# Side-chain choices in a minibinder for a Lotus japonicus FBD domain-containing protein

An exposed β-strand beside a helix poses a double chemical problem: a binder must pair with the strand's polar backbone while fitting the nonpolar and charged side chains around it. The target here, an FBD domain-containing protein from Lotus japonicus, presents such a site. All structures and binding effects described are computed, and none is measured.

Target sequence: MHYVQFINPQFLMNLLYGCPVLEDLEILHVYFDDSDLGSNDTSFNDSPFEGQVKSLSNLVRAKVFFHLAFHIPVKAFSNAQFLHLNKCDAGIPVFPNLTYLEISFKRHSLKWNLVLDMLNHCPKLQTVVFDIRLDDDEVWPDPGFIPKCFSTHLRKCFIKGYAGVDCQMRFARYVLQNATLLRSLIICSRYSQNHQRKLEMITELASYPRSSAVCELLFK

Starting minibinder, 63 residues: SKKKLYKFTRSAPEPRTTYLEADVDDEEDDKEVKKLFEDLVKKLKKIAGKHNGKVSQKVIYLN

Predicted structure:
Amino acid sequence: MHYVQFINPQFLMNLLYGCPVLEDLEILHVYFDDSDLGSNDTSFNDSPFEGQVKSLSNLVRAKVFFHLAFHIPVKAFSNAQFLHLNKCDAGIPVFPNLTYLEISFKRHSLKWNLVLDMLNHCPKLQTVVFDIRLDDDEVWPDPGFIPKCFSTHLRKCFIKGYAGVDCQMRFARYVLQNATLLRSLIICSRYSQNHQRKLEMITELASYPRSSAVCELLFK
Amino acid sequence: SKKKLYKFTRSAPEPRTTYLEADVDDEEDDKEVKKLFEDLVKKLKKIAGKHNGKVSQKVIYLN
Repeated sequence: MHYVQFINPQFLMNLLYGCPVLEDLEILHVYFDDSDLGSNDTSFNDSPFEGQVKSLSNLVRAKVFFHLAFHIPVKAFSNAQFLHLNKCDAGIPVFPNLTYLEISFKRHSLKWNLVLDMLNHCPKLQTVVFDIRLDDDEVWPDPGFIPKCFSTHLRKCFIKGYAGVDCQMRFARYVLQNATLLRSLIICSRYSQNHQRKLEMITELASYPRSSAVCELLFK
Repeated sequence: SKKKLYKFTRSAPEPRTTYLEADVDDEEDDKEVKKLFEDLVKKLKKIAGKHNGKVSQKVIYLN
């Protein structure tokens, strides 16, 4: 589904539950119809079926992009091995089979505390990809935890749209310091044609200690 | 434009590999990138030299 408008969140879920053998799902540009008053505050987890969202039992791969006004019912996709989202919302379940996570953030949609909480719920994660927009400086939350996948499975981390702002530098440092099996940190800079700015950013990143002996830094 | 891959290695304080990929549009751009890269290598050599280590670099053409 490339461009989908539904009457309400329950209608979408009923369609998905009607496909019990579904292994691969792609839903882009999900929109829910507004009533007379508009429903920009609608959340799956805060709606009539809160806590009752069922997992799609045969799901392997999901790409799910919602309009920012609506929360993604991530519990439905908790069995996925491959997940590609356009935002990270509260109420994150355990993703026991997830090996690949990609989040293509919209402007003003990145919340580092939610991103870190997501990583903490992905015990088998091997590859993570964050596509970051040029947006506000969010404060680094300085988490009191390290996701389990950092010591057990995480091999590759991609940061796309890197601009070298403080929270991004702190995230990159956090990954290098704590992902003990990491093979690659791949940074794709926003300033592809500004060689001086790229030099400044790579000089900073290359100076950080790496907890993984085999970690290579690739800066694009 | 052409892509070049620059490989840095340093032996101290611990062995590390870093890659920089750059788009190079013409000879003037290539000269600028090499100059900036040399400044990076000088900084890394100061760090490695404090620990009796070495820095090397290699250019790999990706065209």

The binder's second strand pairs with target Leu217 and Phe219, and its helix lies against the target helix bearing His195, Leu199 and Thr203. Every mutation is in the binder. Each variant is made from, and compared with, the reference: the best design so far, initially the starting one.

(1) Tyr19→Val/Val33→Asp alters a strand residue lying against target Glu216 and Leu218 and a helix residue touching target His195. Compared with the reference, the pair produces far looser predicted binding. No reliable complex emerges; lost aromatic surface, the new charge or both may be responsible.

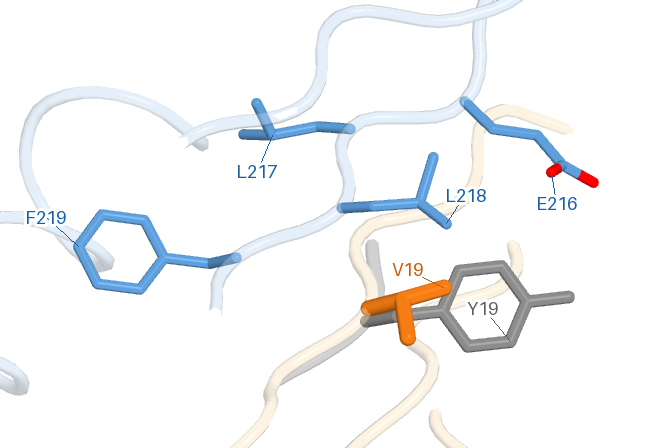
Tyr19→Val, with the old side chain gray, the new one orange, and target Glu216, Leu217, Leu218 and Phe219 blue. Only one of the repeated predictions is pictured each time, with dashes for its possible hydrogen bonds; the text follows the consensus of the predictions, so the two can differ.

(2) Arg16→Lys/Leu20→Gly replaces an arginine that hydrogen-bonds to the backbone of target Arg210 and Ser212, and a leucine touching target Ile202 and Phe219. The predicted consequence is that binding worsens greatly, with no dependable placement of the binder. Glycine removes nonpolar surface and favors strands poorly, but its effect is not separated from lysine's.

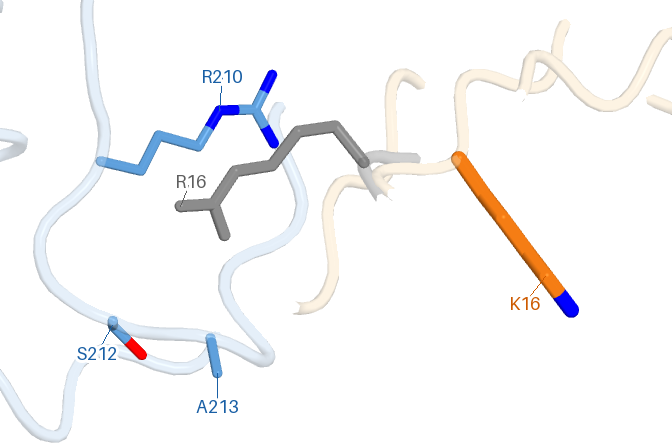
Arg16→Lys beside target Arg210, Ser212 and Ala213.

(3) Thr18→Val changes a strand residue that contacts target Ile202 and Leu217 and hydrogen-bonds to Arg210. The variant is predicted to bind less strongly than the reference, and its position on the target is uncertain. Valine has nearly threonine's shape without the hydroxyl, suggesting that the hydrogen bond matters in this reference.

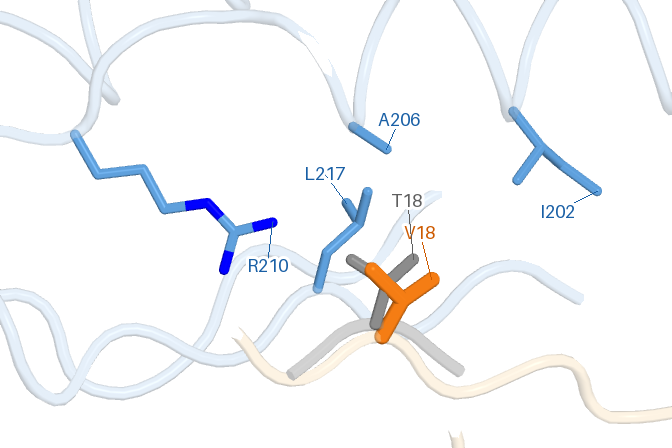
Thr18→Val among target Ile202, Ala206, Arg210 and Leu217.

(4) Leu36→Tyr enlarges a helix residue resting on target His195, Gln196 and Leu199. Engineered into the reference, the mutation roughly preserves predicted binding and is not retained. Tyrosine hydrogen-bonds to Gln196, but both it and binder Asp29 lose touch with His195, so gains and losses may cancel.

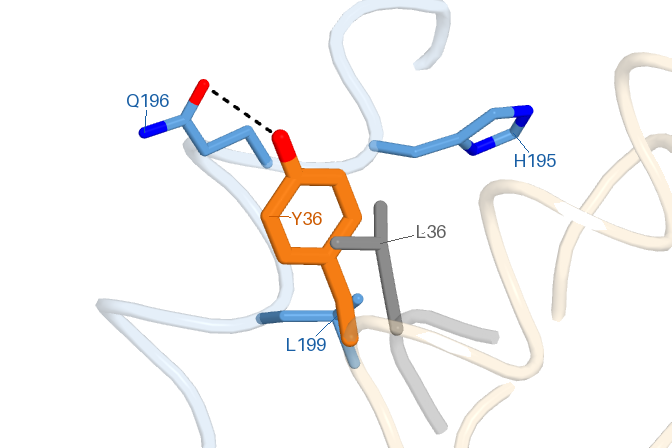
Leu36→Tyr facing target His195, Gln196 and Leu199.

(5) Tyr19→Ile exchanges the ring lying over target Glu216 and Leu218 for a branched aliphatic group. Relative to the reference, it produces looser computed binding, without a trustworthy model of the complex. Isoleucine suits strands well, so the likelier cause is loss of tyrosine's broad ring or its hydroxyl.

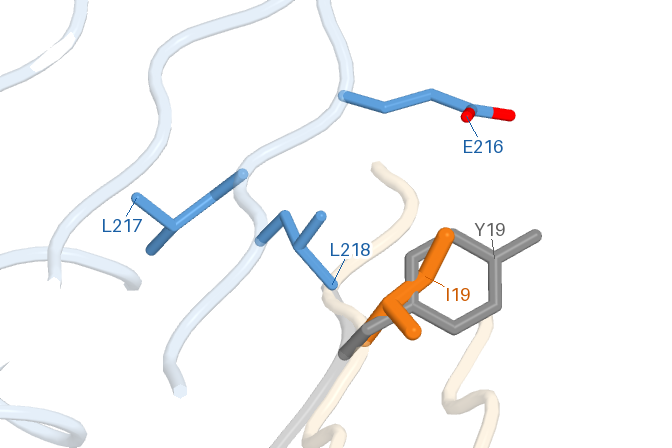
Tyr19→Ile alongside target Glu216, Leu217 and Leu218.

(6) Arg16→Lys/Thr18→Tyr replaces two strand residues that hydrogen-bond to target Arg210. Predicted binding worsens sharply, and the new contacts cannot be assigned. Tyrosine may be too bulky for the space by target Ile202 and Leu217, although lysine could also contribute.

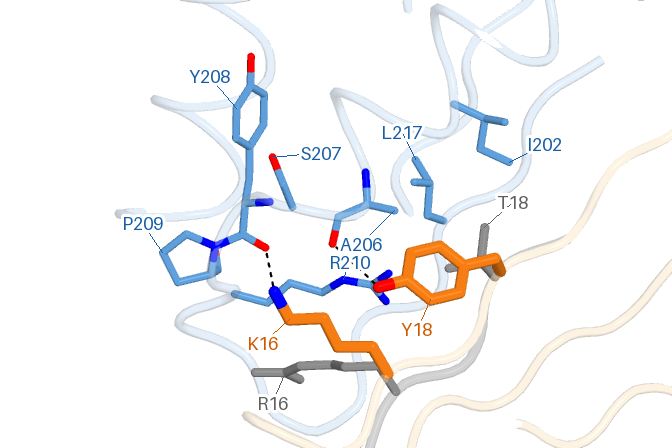
Arg16→Lys/Thr18→Tyr with target Ile202, Ala206 through Arg210, and Leu217.

(7) Ser11→Thr/Leu44→Phe changes a loop residue and a helix residue, neither in lasting contact with the target. The variant is predicted to bind far more strongly and becomes the reference. Phe44 reaches target Thr203, Ala206 and Ser207, while Thr11 still makes no stable contact. Binder Leu20 also gains contact with target Leu199. A large ring plausibly fills the space above the small target side chains, though neither mutation is tested alone.

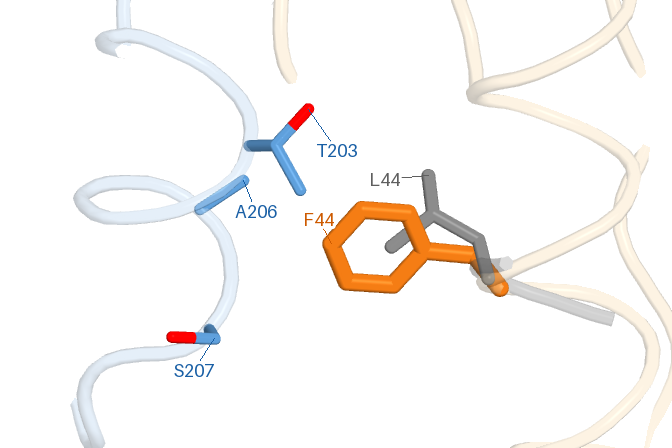
Leu44→Phe opposite target Thr203, Ala206 and Ser207.

(8) Phe8→Val shrinks a first-strand residue that only grazes target Ala206. Introduced into the reference, the mutation tightens predicted binding and is carried forward. Val8 has no persistent target contact, but the binder shifts. Its Arg16 now hydrogen-bonds to the backbone of target Ala206 and Tyr208 instead of Arg210, and its Tyr19 gains a hydrogen bond to target Glu216, while binder Arg10 and Thr17 lose bonds. The benefit is probably indirect, arising from this reseating.

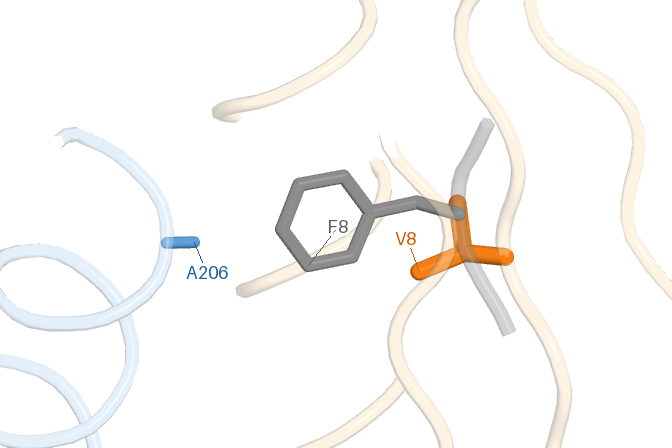
Phe8→Val near target Ala206.

(9) Arg16→Trp puts an indole in place of the arginine bonded to the backbone of target Ala206 and Tyr208. Against the reference, it produces much looser modelled binding. Tryptophan touches target Ala206 and Arg210 but forms neither bond. The binder moves, breaking the hydrogen bond from its Tyr19 to target Glu216 and the salt bridge from its Glu32 to target Lys198. The rigid ring may be too large to fit without disturbing distant contacts.

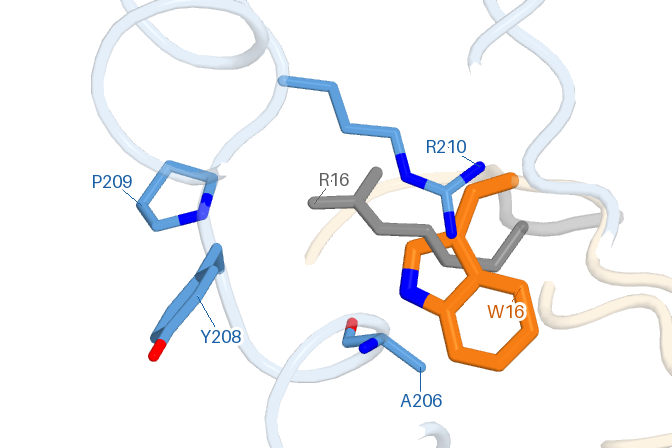
Arg16→Trp beside target Ala206, Tyr208, Pro209 and Arg210.

(10) Tyr19→Asn/Lys43→Leu replaces the tyrosine on target Glu216 and Leu218 and a helix lysine lying across target Leu199 and Thr203. The computed result is that binding worsens greatly, with no well-defined complex. Asparagine is small and a weak strand former, but either mutation could account for the loss.

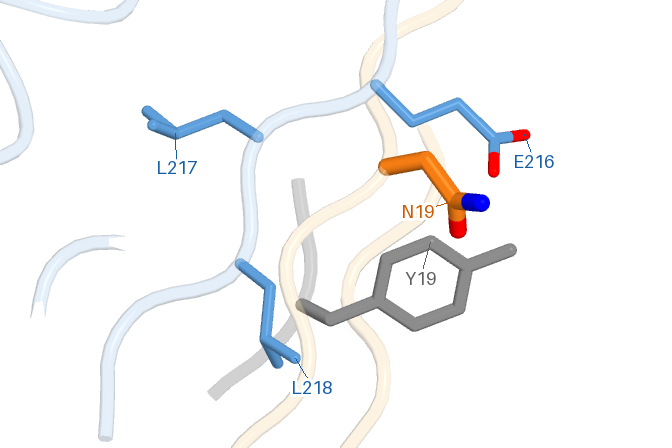
Tyr19→Asn, superimposed on the earlier design's pose, with target Glu216, Leu217 and Leu218.

(11) Arg16→Pro/Asp39→Arg removes the arginine that binds the target backbone and a helix aspartate that hydrogen-bonds to target His195 and touches Leu199. The variant is expected to bind far less strongly than the reference and cannot be placed reliably. Proline may distort the strand, and the charge reversal may disrupt the His195 contact.

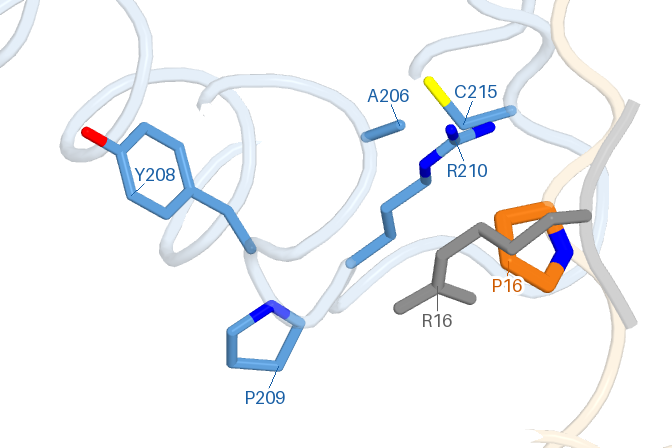
Arg16→Pro with target Ala206, Tyr208, Pro209, Arg210 and Cys215.

(12) Lys43→Leu, now alone, changes the residue spanning target Leu199 and Thr203. Built into the reference, the mutation greatly loosens predicted binding. Leucine keeps the Thr203 contact but loses Leu199. Lysine's long methylene chain apparently covers a surface that a shorter, branched group cannot, and its charge may help too.

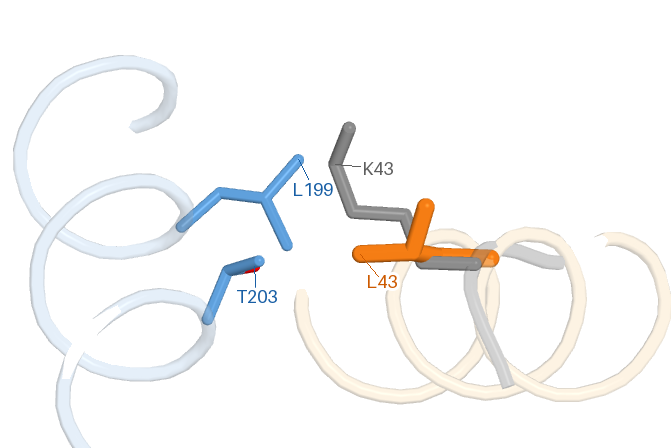
Lys43→Leu facing target Leu199 and Thr203.

(13) Tyr19→Lys/Leu36→Phe alters the tyrosine on target Glu216 and Leu218 and a leucine now nestled among target His195, Lys198, Leu199 and Ile202. Compared with the reference, the pair produces far looser predicted binding and no credible bound arrangement. Any attraction between lysine and Glu216 seems insufficient to offset the missing ring or possible crowding by Phe36.

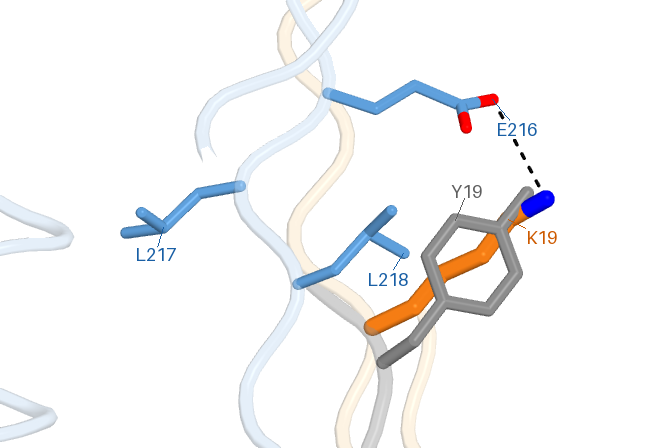
Tyr19→Lys alongside target Glu216, Leu217 and Leu218.

(14) Leu20→Gln makes the strand residue against target Phe219 polar. In the prediction, binding worsens severely and the binder's placement becomes uncertain. The likely cost is burying an amide, which needs hydrogen-bond partners, where a hydrocarbon sat.

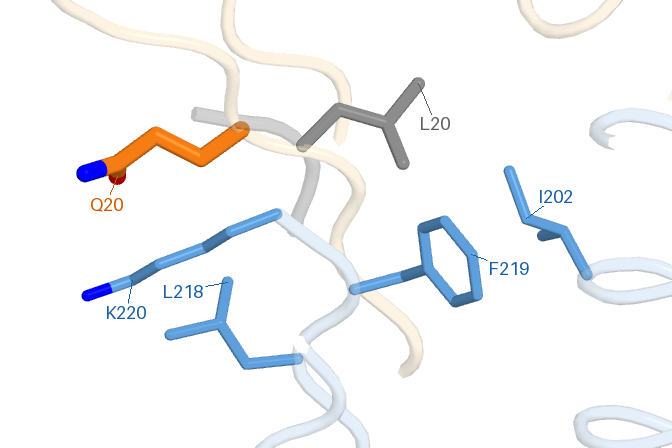
Leu20→Gln among target Ile202, Leu218, Phe219 and Lys220.

(15) Arg16→Lys keeps the positive charge on the residue bonded to the backbone of target Ala206 and Tyr208. The variant is predicted to bind less strongly than the reference. Lysine retains those bonds, adds one to the backbone of target Ser207, and remains near the like charge of Arg210. These contacts do not explain the decline.

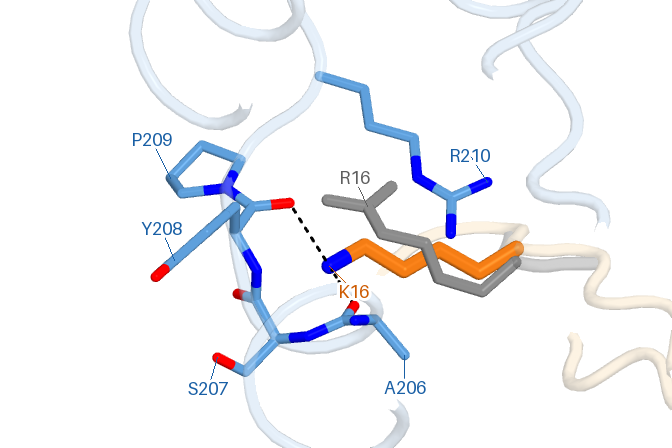
Arg16→Lys beside target Ala206 through Arg210.

(16) Thr17→Lys/Lys43→Asn changes a strand residue touching target Glu216 and the lysine across target Leu199 and Thr203. Placed in the reference, the mutations loosen computed binding by a wide margin. Lys17 keeps threonine's contacts and adds a backbone hydrogen bond to target Arg210; Asn43 hydrogen-bonds to Thr203 but loses Leu199. The parallel with variant 12 suggests a cost at position 43, without excluding one at 17.

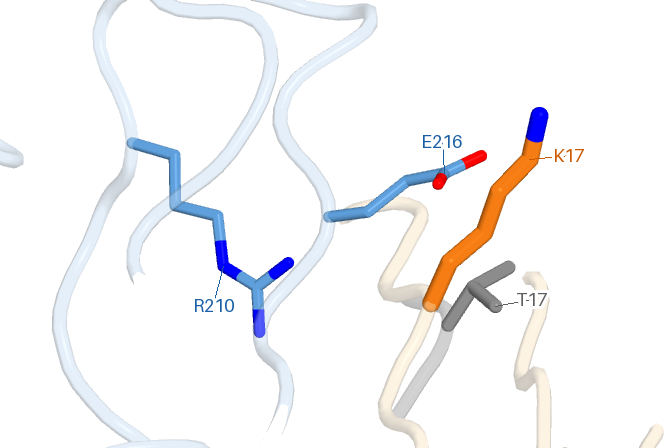
Thr17→Lys near target Arg210 and Glu216.

(17) Thr18→Val/Asp39→Glu replaces a threonine that now touches only target Leu217 and the aspartate bonded to target His195. The pair produces roughly equivalent predicted binding, and the reference stands. Val18 holds the Leu217 contact, whereas Glu39 keeps target Leu199 but loses His195, and binder Glu32 loses its salt bridge. Valine may be tolerated better than in variant 3 because Thr18 no longer has a bond to target Arg210 to give up.

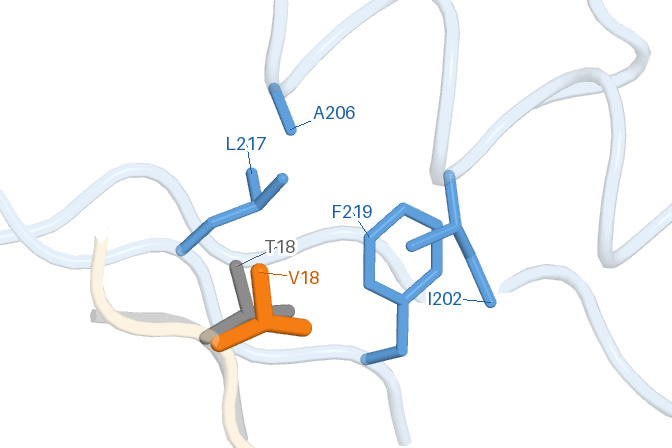
Thr18→Val among target Ile202, Ala206, Leu217 and Phe219.

(18) Arg16→Leu/Thr18→Val replaces the arginine bonded to the target backbone near Arg210 and the threonine on target Leu217. The predicted consequence is that binding improves, and both mutations are kept. Leu16 lies against target Ala206, Arg210 and Leu217, and Val18 against Leu217 and Phe219. Binder Arg10 and the backbone of Pro15 gain hydrogen bonds to target Ala206 and Arg210, respectively. Added nonpolar contact and relief of charge repulsion probably outweigh arginine's lost bonds, although Leu16 is never tested alone.

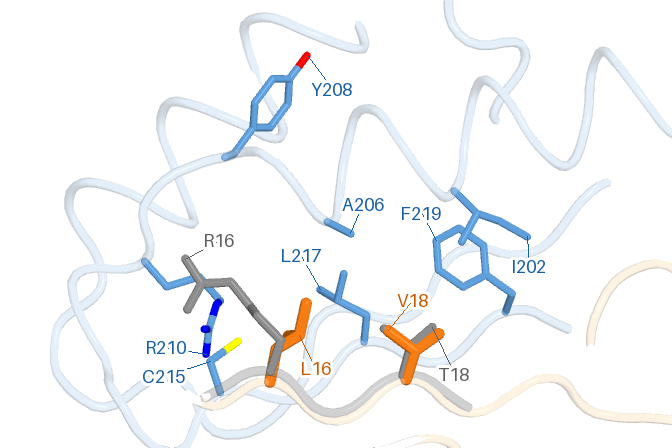
Arg16→Leu/Thr18→Val with target residues including Ala206, Arg210, Leu217 and Phe219.

The best design overall carries Phe8→Val/Ser11→Thr/Arg16→Leu/Thr18→Val/Leu44→Phe. Its interface is modelled with confidence, and it is predicted to bind far more strongly than the starting design.

Final sequence: SKKKLYKVTRTAPEPLTVYLEADVDDEEDDKEVKKLFEDLVKKFKKIAGKHNGKVSQKVIYLN

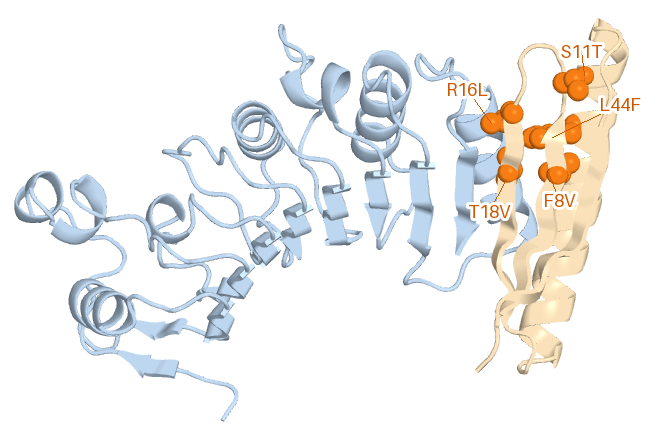
The whole final complex, with the target pale blue, the binder pale orange, and side chains that differ from the start as orange spheres.

The predictions favor a binder whose residues 17 to 21 pair with the target strand at Leu217 and Phe219. Along this binder strand, they prefer tyrosine at 19, over target Glu216 and Leu218, and nonpolar leucine at 20. Moderate aliphatic groups do well together at 16 and 18, although threonine is preferred to valine at 18 where it hydrogen-bonds to target Arg210. On the binder helix, the models favor leucine at 36 (with tyrosine tolerated in the starting design), a long lysine at 43 spanning target Leu199 and Thr203, and phenylalanine at 44 by target Ala206, tested only with Thr11. Valine is preferred to phenylalanine at binder position 8. The predictions argue against removing the ring at 19, making 20 polar, placing tryptophan or lysine at 16, and shortening 43.